Designing a minibinder against a 4-fold beta flower domain-containing protein

The target is a 4-fold beta flower domain-containing protein from the Bacteroidota/Chlorobiota group.

Target sequence: MKTFIFTLLASISLTFSAGAQQVSLYDREGEARAYIDYDQERTIFMWDGTPVAFLEKDGSDLAIFGFDGSFLGWYEDGTIYDKEGQIVGARKDATIRITRMERMKGIQKMTPIRPITPITPIQPILKSSWSDTPLAEFLYSGKK

Starting binder: QKEYTEQDAKDYYPDDLRMYERLYKKGLMSEEEYKQTLKEQFELYKMNIKAARKREAEKKKKNQ

Modelled complex:
């Protein structure tokens, strides 16, 4: 277990690819709480390595689903929006908020088998206002 | 991005603990999941402290 964990971290460190495979997601306070891992089929992990959600293509949109099959919101232009179209989180270059320095990430846990996802709702008008729901609570709401 | 300091580790660790406690109290984490997460967070905290101290020592050596 620990050997596999160290091997995974070493592999990530040794593979300096030109594009980012992991995209950090910052909350309203500018803290990196989660990230999208494009090498893990666009799975969203908490900073501690817990898989909590994933992105699924819906036409030109990216919908966010929990592993319980629930629809959570949308990812648009580097920004996470809830069902009401309010901002819950964003990648660094998509927010004007001051972001805090990133910590070491936890070791990724095994991703659950993805459920069959329902048809996504029509996307609402996306707002510049932030949701009162913290990013971590939003992402955990559909976790098994 | 700026390097992660020892003070950053000391500041972030309580924030993470509060976040997980809130998730647990809201029923978004099981008790088993919460206990395991706290254990892992403490290990990560220790690793971040160690890494930060190593970087600071290397900086002092270079600046001599």
């Amino acid at each position: 277990m620990k050997t596999f964990i160290f091997t995974l971290l070493a592999s990530i460190s040794l593979t300096f690819s030109a594009g980012a495979q992991q995209v950090s997601l910052y909350d309203r306070e500018g803290e990196a709480r989660a990230y999208i891992d494009y090498d893990q089929e666009r799975t969203i992990f908490m900073w501690d390595g817990t898989p909590v959600a994933f992105l699924e293509k819906d036409g030109s949109d990216l919908a966010i689903f929990g592993f319980d099959g629930s629809f959570l919101g949308w990812y648009e232009d580097g920004t996470i929006y809830d069902k009401e179209g309010q901002i819950v989180g964003a990648r660094k270059d998509a927010t004007i908020r001051i972001t805090r320095m990133e910590r070491m990430k936890g070791i990724q846990k095994m991703t659950p088998i993805r459920p069959i996802t329902p048809i996504t709702p029509i996307q609402p008008i996306l707002k510049s206002s932030w949701s009162d729901t913290p990013l971590a609570e939003f992402l955990y709401s559909g976790k098994k | 991005q700026k390097e992660y300091t020892e003070q950053d580790a000391k500041d972030y660790y309580p924030d993470d603990l509060r976040m997980y406690e809130r998730l647990y109290k809201k029923g978004l984490m099981s008790e088993e999941e919460y206990k395991q997460t706290l254990k892992e967070q403490f290990e990560l905290y220790k690793m971040n402290i160690k890494a930060a101290r190593k970087r600071e020592a290397e900086k002092k050596k270079k600046n001599q």

All structures and effects on binding described here are computed predictions, not laboratory measurements.

The starting binder is the first parent, the design that a variant is built from and compared with. Its R22, in helix 1, has no steady contact with the target. What does the swap R22L do?

Result: Predicted affinity is about the same, and the parent stays. L22 only grazes target E137, and binder M47 gains contact with target M104 without a clear benefit.

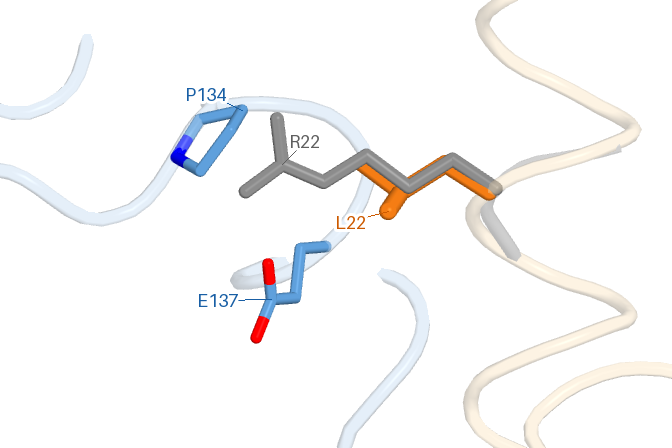
R22L near target P134 and E137, with the old side chain in gray, the new one in orange and target residues in blue. In every panel, a dashed line is a polar contact in that particular model; a bond that most other predictions lack is treated as absent in the text.

Binder Q1, at the tip of the opening loop, brushes target K92. Does Q1N make a difference?

Result: The variant is level with the parent in the prediction and is set aside. N1 has no steady partner, suggesting that the brush with K92 contributes little.

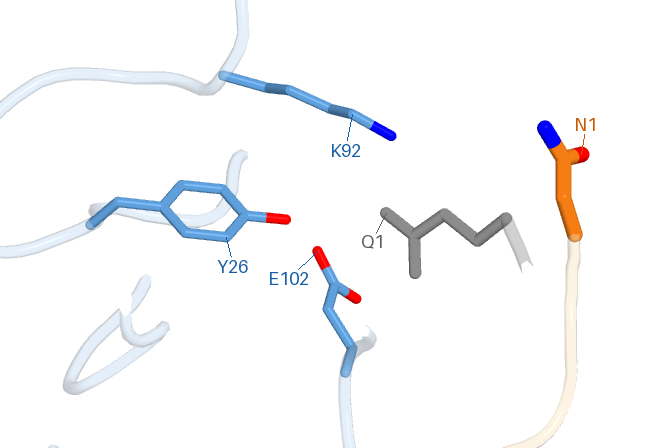
Q1N with target Y26, K92 and E102.

In the same loop, binder E3 lightly touches target M101, while T5 has no lasting contact. What follows from E3K and T5V together?

Result: Predicted binding hardly changes, and neither swap is kept. Neither new residue engages the target, which may be why even a charge reversal is tolerated.

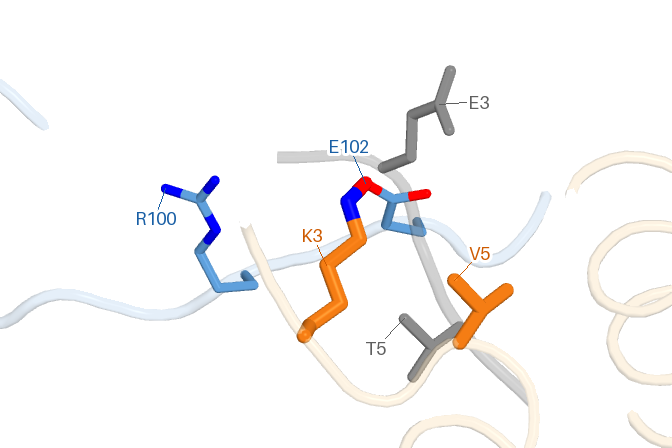
E3K and T5V near target R100 and E102, with the old binder overlaid on the new pose.

Binder Y12, in helix 1, lies against target E31, R100 and R103 and hydrogen-bonds to the backbone of M101. What if Y12F is combined with Q1V, at the position that brushes target K92?

Result: The prediction is essentially a tie, so the parent remains. V1 makes no steady contact, and F12 retains only target R103. The tyrosine's hydrogen bond appears dispensable.

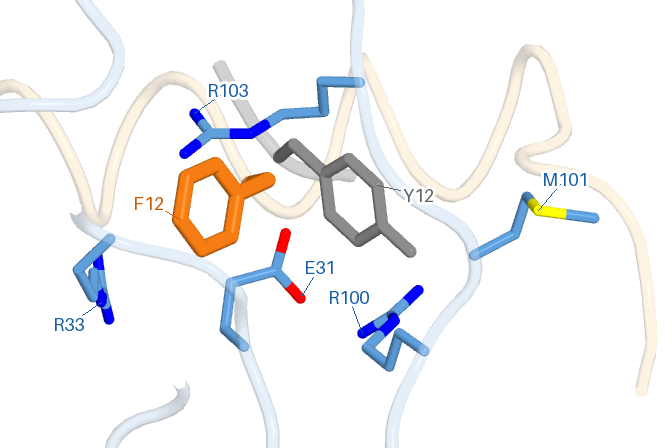
Y12F among target E31, R33, R100, M101 and R103.

Binder D16, in helix 1, forms salt bridges with target R33 and R103, and binder E33, in helix 2, pairs with target K143. How do D16R and E33L fare together?

Result: Predicted affinity is far lower, and both swaps are dropped. The binder can no longer be placed reliably on the target. Losing the salt bridges and putting an arginine beside other arginines are plausible causes, but the effects of the two swaps cannot be separated.

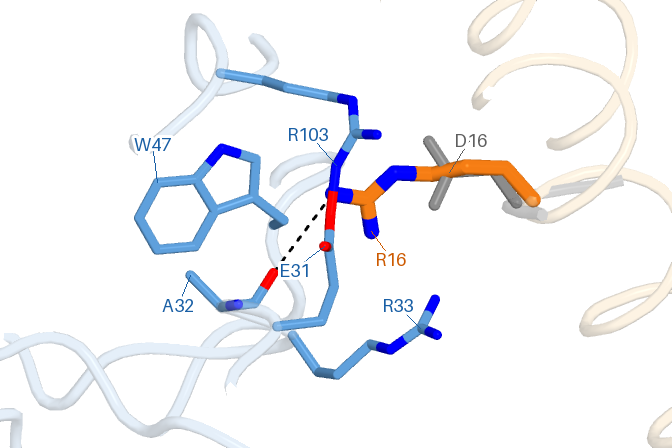
D16R with target E31, A32, R33, W47 and R103.

Binder M19, in helix 1, rests against target R33 and A136. Is M19D expected to help or hurt?

Result: It is expected to hurt, and M19 stays. D19 does form a salt bridge with target R33, but that apparently cannot replace the packing of a longer, nonpolar side chain.

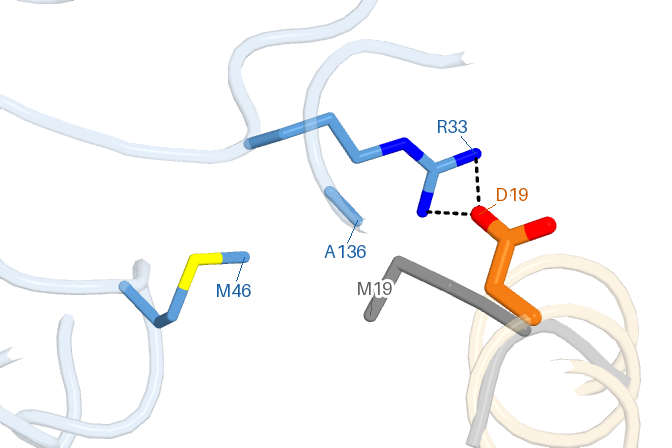
M19D beside target R33, M46 and A136.

Binder Y4, in the opening loop, leans on target M101 and R103, while binder Y12 contacts both of these as well as E31 and R100. What happens with Y4E and Y12N?

Result: The variant is about as good a predicted binder as the parent, which is retained. E4 only skims its partners, N12 keeps target R103, and binder N48 stops packing against target M104. The contacts do not explain why these losses cost so little.

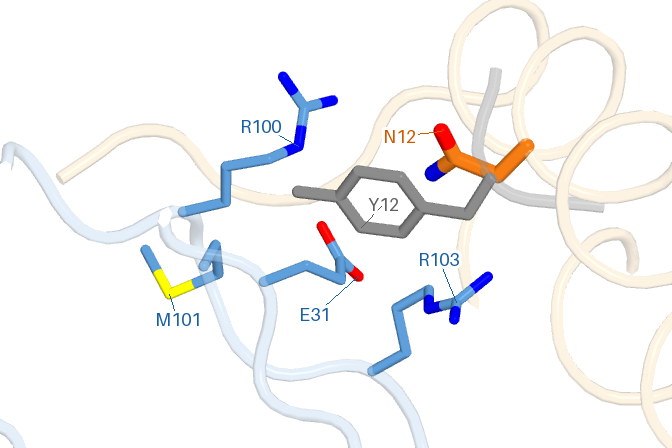
Y12N with target E31, R100, M101 and R103.

In the binder's opening loop, K2 sits against target M101 and Q1 brushes target K92. What do Q1N and K2E do together?

Result: Predicted affinity holds steady, and neither is adopted. N1 has no steady contact, while E2 still meets M101, so this contact seems indifferent to charge.

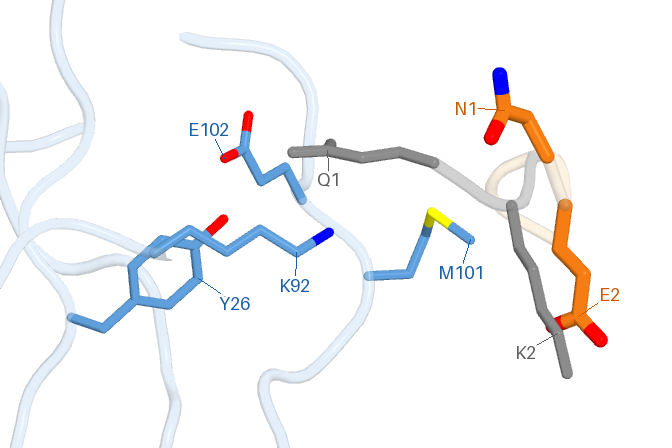
K2E and Q1N near target Y26, K92, M101 and E102.

Binder L28, in the loop between the helices, nestles against target E137 and Y140. How does L28Q compare?

Result: It comes out behind in the prediction and is discarded. Q28 keeps both partners and adds a hydrogen bond to the backbone of E137. Leucine's nonpolar surface probably suits the neighbouring tyrosine ring better than an amide does.

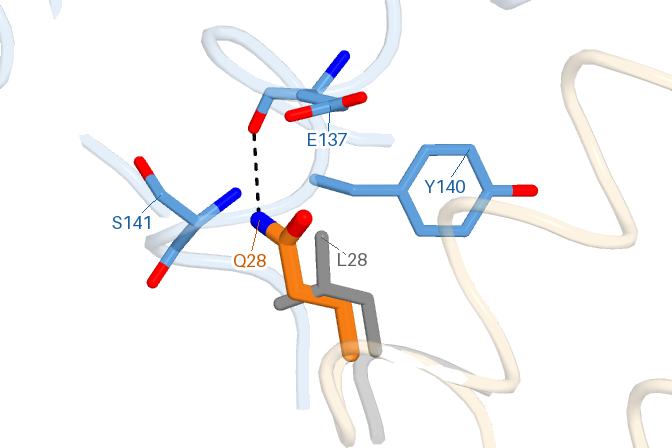
L28Q beside target E137, Y140 and S141.

Binder L23, in helix 1, fits against A136, E137 and Y140 on a target helix. What is the effect of L23Y?

Result: This is a much poorer predicted binder, so L23 stays. With no dependable placement of the binder, new contacts cannot be assigned. The rigid ring may be too bulky for the space that leucine fills.

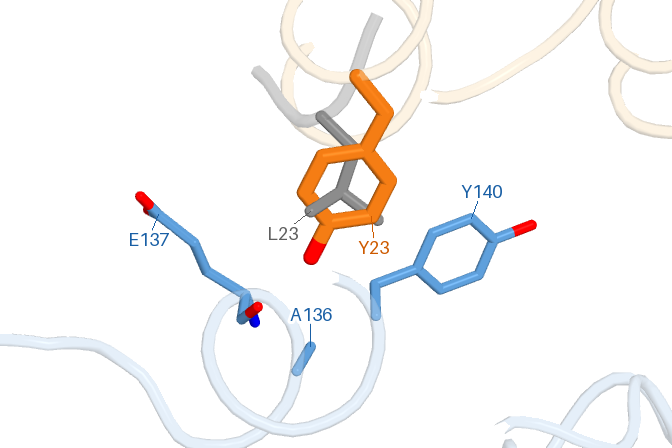
L23Y with target A136, E137 and Y140.

In helix 1, binder M19 touches target R33 and A136, while binder K26 lies along target E137 and forms a salt bridge with it. What comes of M19G with K26E?

Result: The pair falls far behind in the prediction, gives no trustworthy binding arrangement and is dropped. Glycine removes packing and can loosen a helix, while E26 may repel E137. Either or both could be responsible.

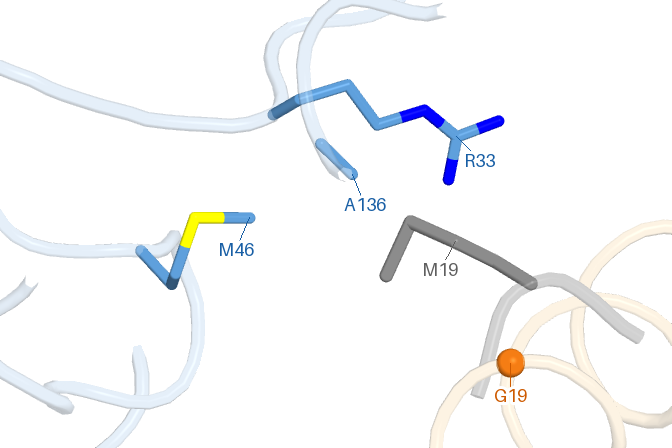
M19G near target R33, M46 and A136.

What about L23W, which puts tryptophan in place of the binder leucine lying against target A136, E137 and Y140?

Result: Predicted affinity is much lower, the binder's placement is uncertain, and the parent stands. Taken with L23Y, this suggests that the site has little room for a large aromatic side chain.

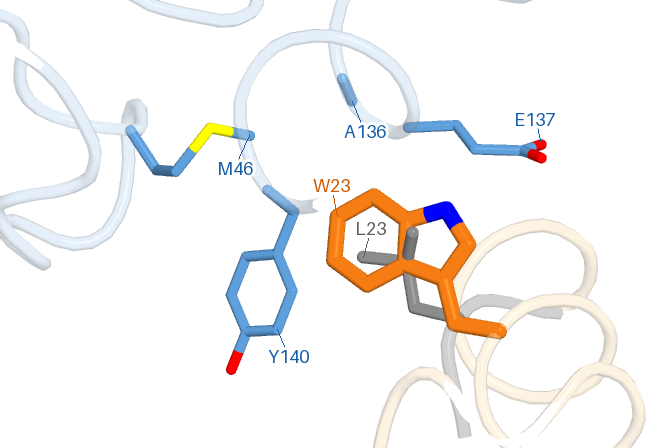
L23W with target M46, A136, E137 and Y140.

Binder K2 rests on target M101. Does K2R, which keeps the positive charge, change anything?

Result: No clear change in binding is predicted, and K2 stays. R2 makes only glancing contact with M101, while binder M47 picks up target M104. Position 2 again looks tolerant.

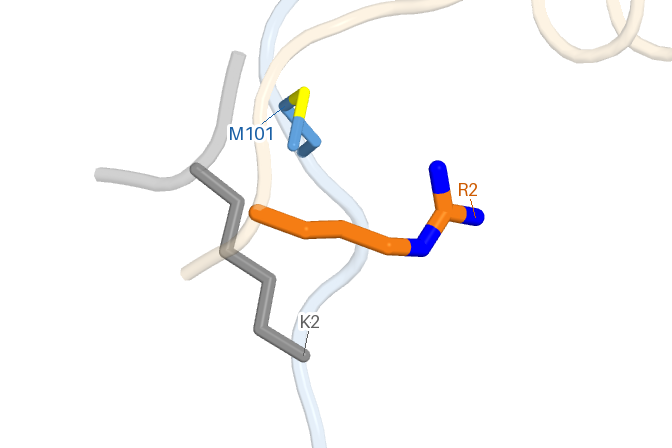
K2R next to target M101.

Binder A51, in helix 2, just reaches M104 in a target loop. How does A51E fare?

Result: Predicted affinity is higher, and this variant becomes the parent. E51 still touches M104 only lightly; binder M47 now packs against M104, and binder K2 loses target M101. The contacts offer no clear explanation, though an added negative charge may suit a target loop rich in arginine and lysine.

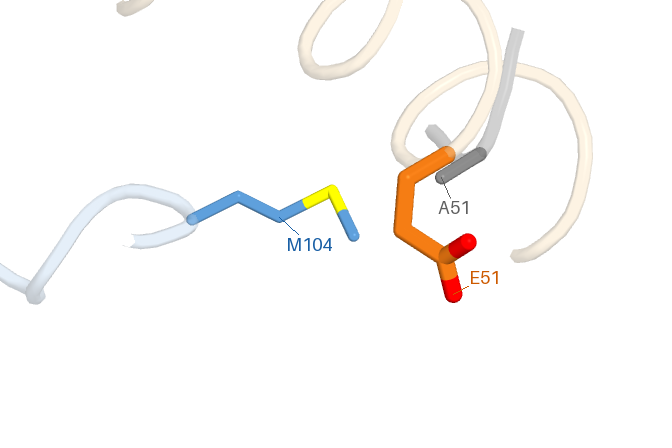
A51E next to target M104.

In this parent, binder Y12 lies against target R100 and R103, and binder E56, in helix 2, has no steady contact. What do Y12S and E56Q do together?

Result: The variant comes out ahead in the prediction, and both swaps join A51E in the parent. S12 hydrogen-bonds to R100 and still touches R103, while binder L44 gains contact with target D48. A small polar residue may fit more easily among the arginines, but this pair alone cannot show which swap matters.

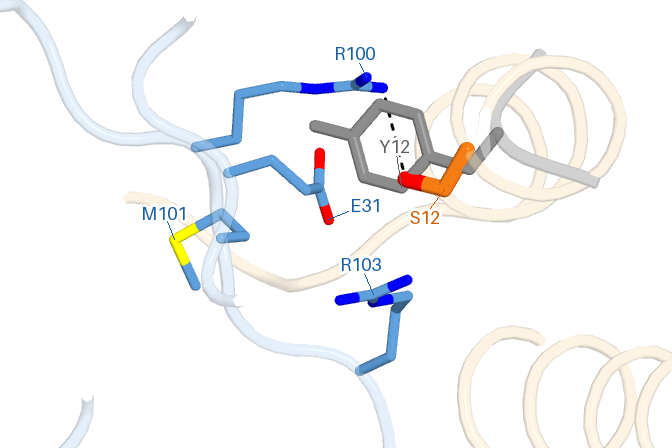
Y12S among target E31, R100, M101 and R103.

Binder D16 still forms its salt bridges from helix 1 to target R33 and R103. What does D16P do?

Result: It is expected to hurt badly and is not kept. P16 scarcely reaches R103. Binder Y4 loses target E102 and R103, and binder D15 loses its salt bridge to target R100, although binder Y20 gains target Y140. Proline removes the charge and probably also distorts the helix, since it lacks a backbone hydrogen-bond donor.

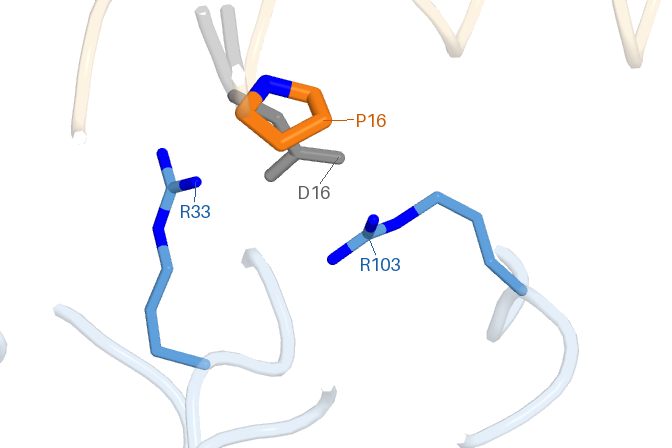
D16P with target R33 and R103.

Binder N48, in helix 2, touches target R103 and M104 and hydrogen-bonds to the M104 backbone. How does N48L compare?

Result: The variant is a poorer predicted binder and is set aside. L48 keeps only the packing against M104. Binder L44 loses target D48 and G106, and binder E51 loses M104. Leucine's side chain cannot make the hydrogen bond, which likely helps hold helix 2 against the target loop.

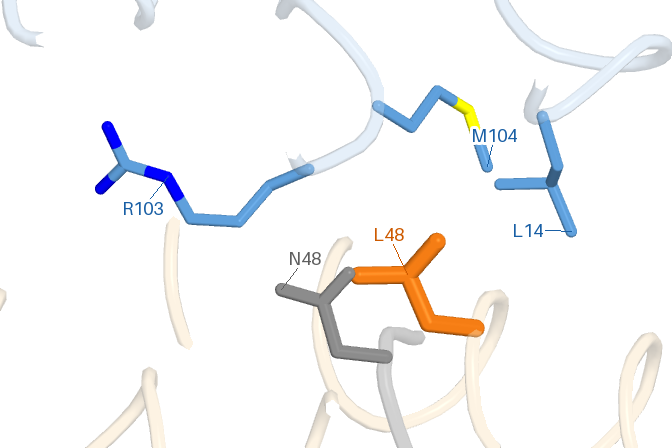
N48L near target L14, R103 and M104.

What if the same binder asparagine, with its packing against target R103 and M104 and its bond to the M104 backbone, is instead lengthened by N48Q?

Result: This is a better predicted binder and becomes the parent. Q48 keeps the backbone hydrogen bond and the packing against R103. Binder Q41 gains a hydrogen bond to target D48, binder S12 gains one to target E31, and binder Y4 trades target M101 for M104. The longer amide may preserve the anchor while letting other residues settle.

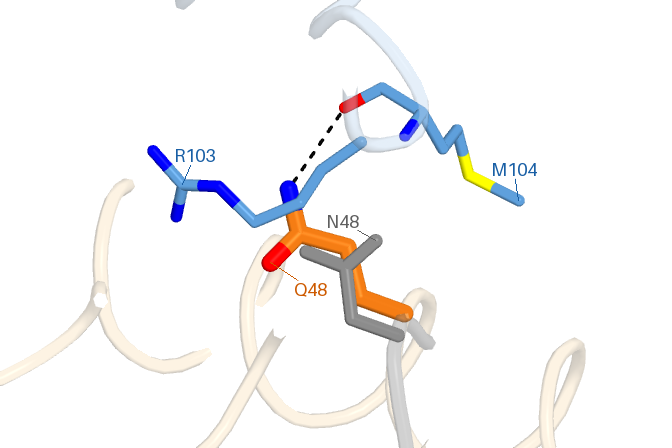
N48Q beside target R103 and M104.

Binder S12 now hydrogen-bonds to target E31 and touches target R103. What happens when S12Y restores the starting residue?

Result: Predicted affinity is far lower, so S12 stays. Y12 lies against target R100 and R103 without the bond to E31; binder Y4 loses target M104, and binder D8 loses target M101. This single swap shows that the prediction favors serine in this parent. Tyrosine, phenylalanine and asparagine fared alike earlier, albeit alongside other swaps, so the preference may depend on the surrounding design.

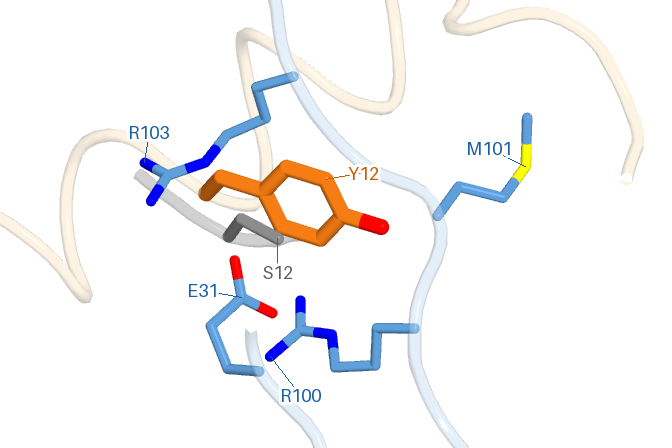
S12Y among target E31, R100, M101 and R103.

The best design carries Y12S, N48Q, A51E and E56Q. Its predicted affinity is far higher than that of the starting binder, and its interface is modelled with confidence.

Final binder: QKEYTEQDAKDSYPDDLRMYERLYKKGLMSEEEYKQTLKEQFELYKMQIKEARKRQAEKKKKNQ

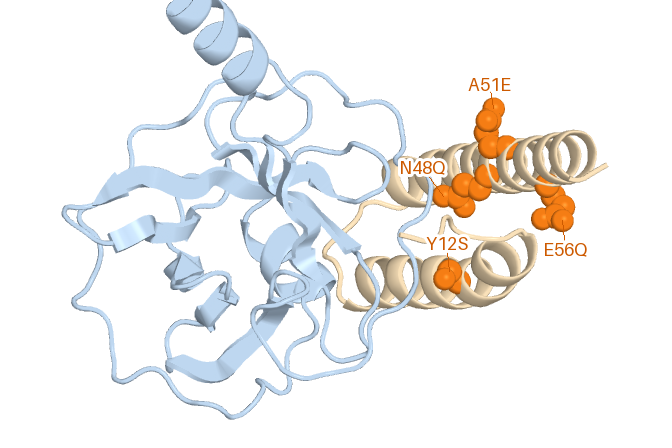
The final complex, with the target in pale blue, the binder in pale orange and side chains that differ from the start as orange spheres.

Against the target helix bearing A136, E137 and Y140, the predictions favor medium-sized nonpolar side chains: binder M19, L23 and L28. Aspartate at 19 and glutamine at 28 are expected to hurt despite their new polar bonds, and large aromatic rings at 23 are expected to hurt much more.

Around the target's basic residues, the favored design is acidic. Binder D16 pairs with target R33 and R103, and both variants that replace it fall far behind in the prediction, though neither isolates charge. Binder D15, E33 and E40 pair with target R100, K143 and K109 respectively, and binder K26 pairs with target E137, but none of these is tested alone.

Along the target loop from R100 to G106, the predictions favor an amide at binder position 48 that bonds to the M104 backbone, preferably glutamine, with glutamate at 51 and, in that setting, a small serine at 12. They argue against leucine at 48, proline at 16 and a return to tyrosine at 12. The swaps tried at binder positions 1 to 5 and 22 make little predicted difference.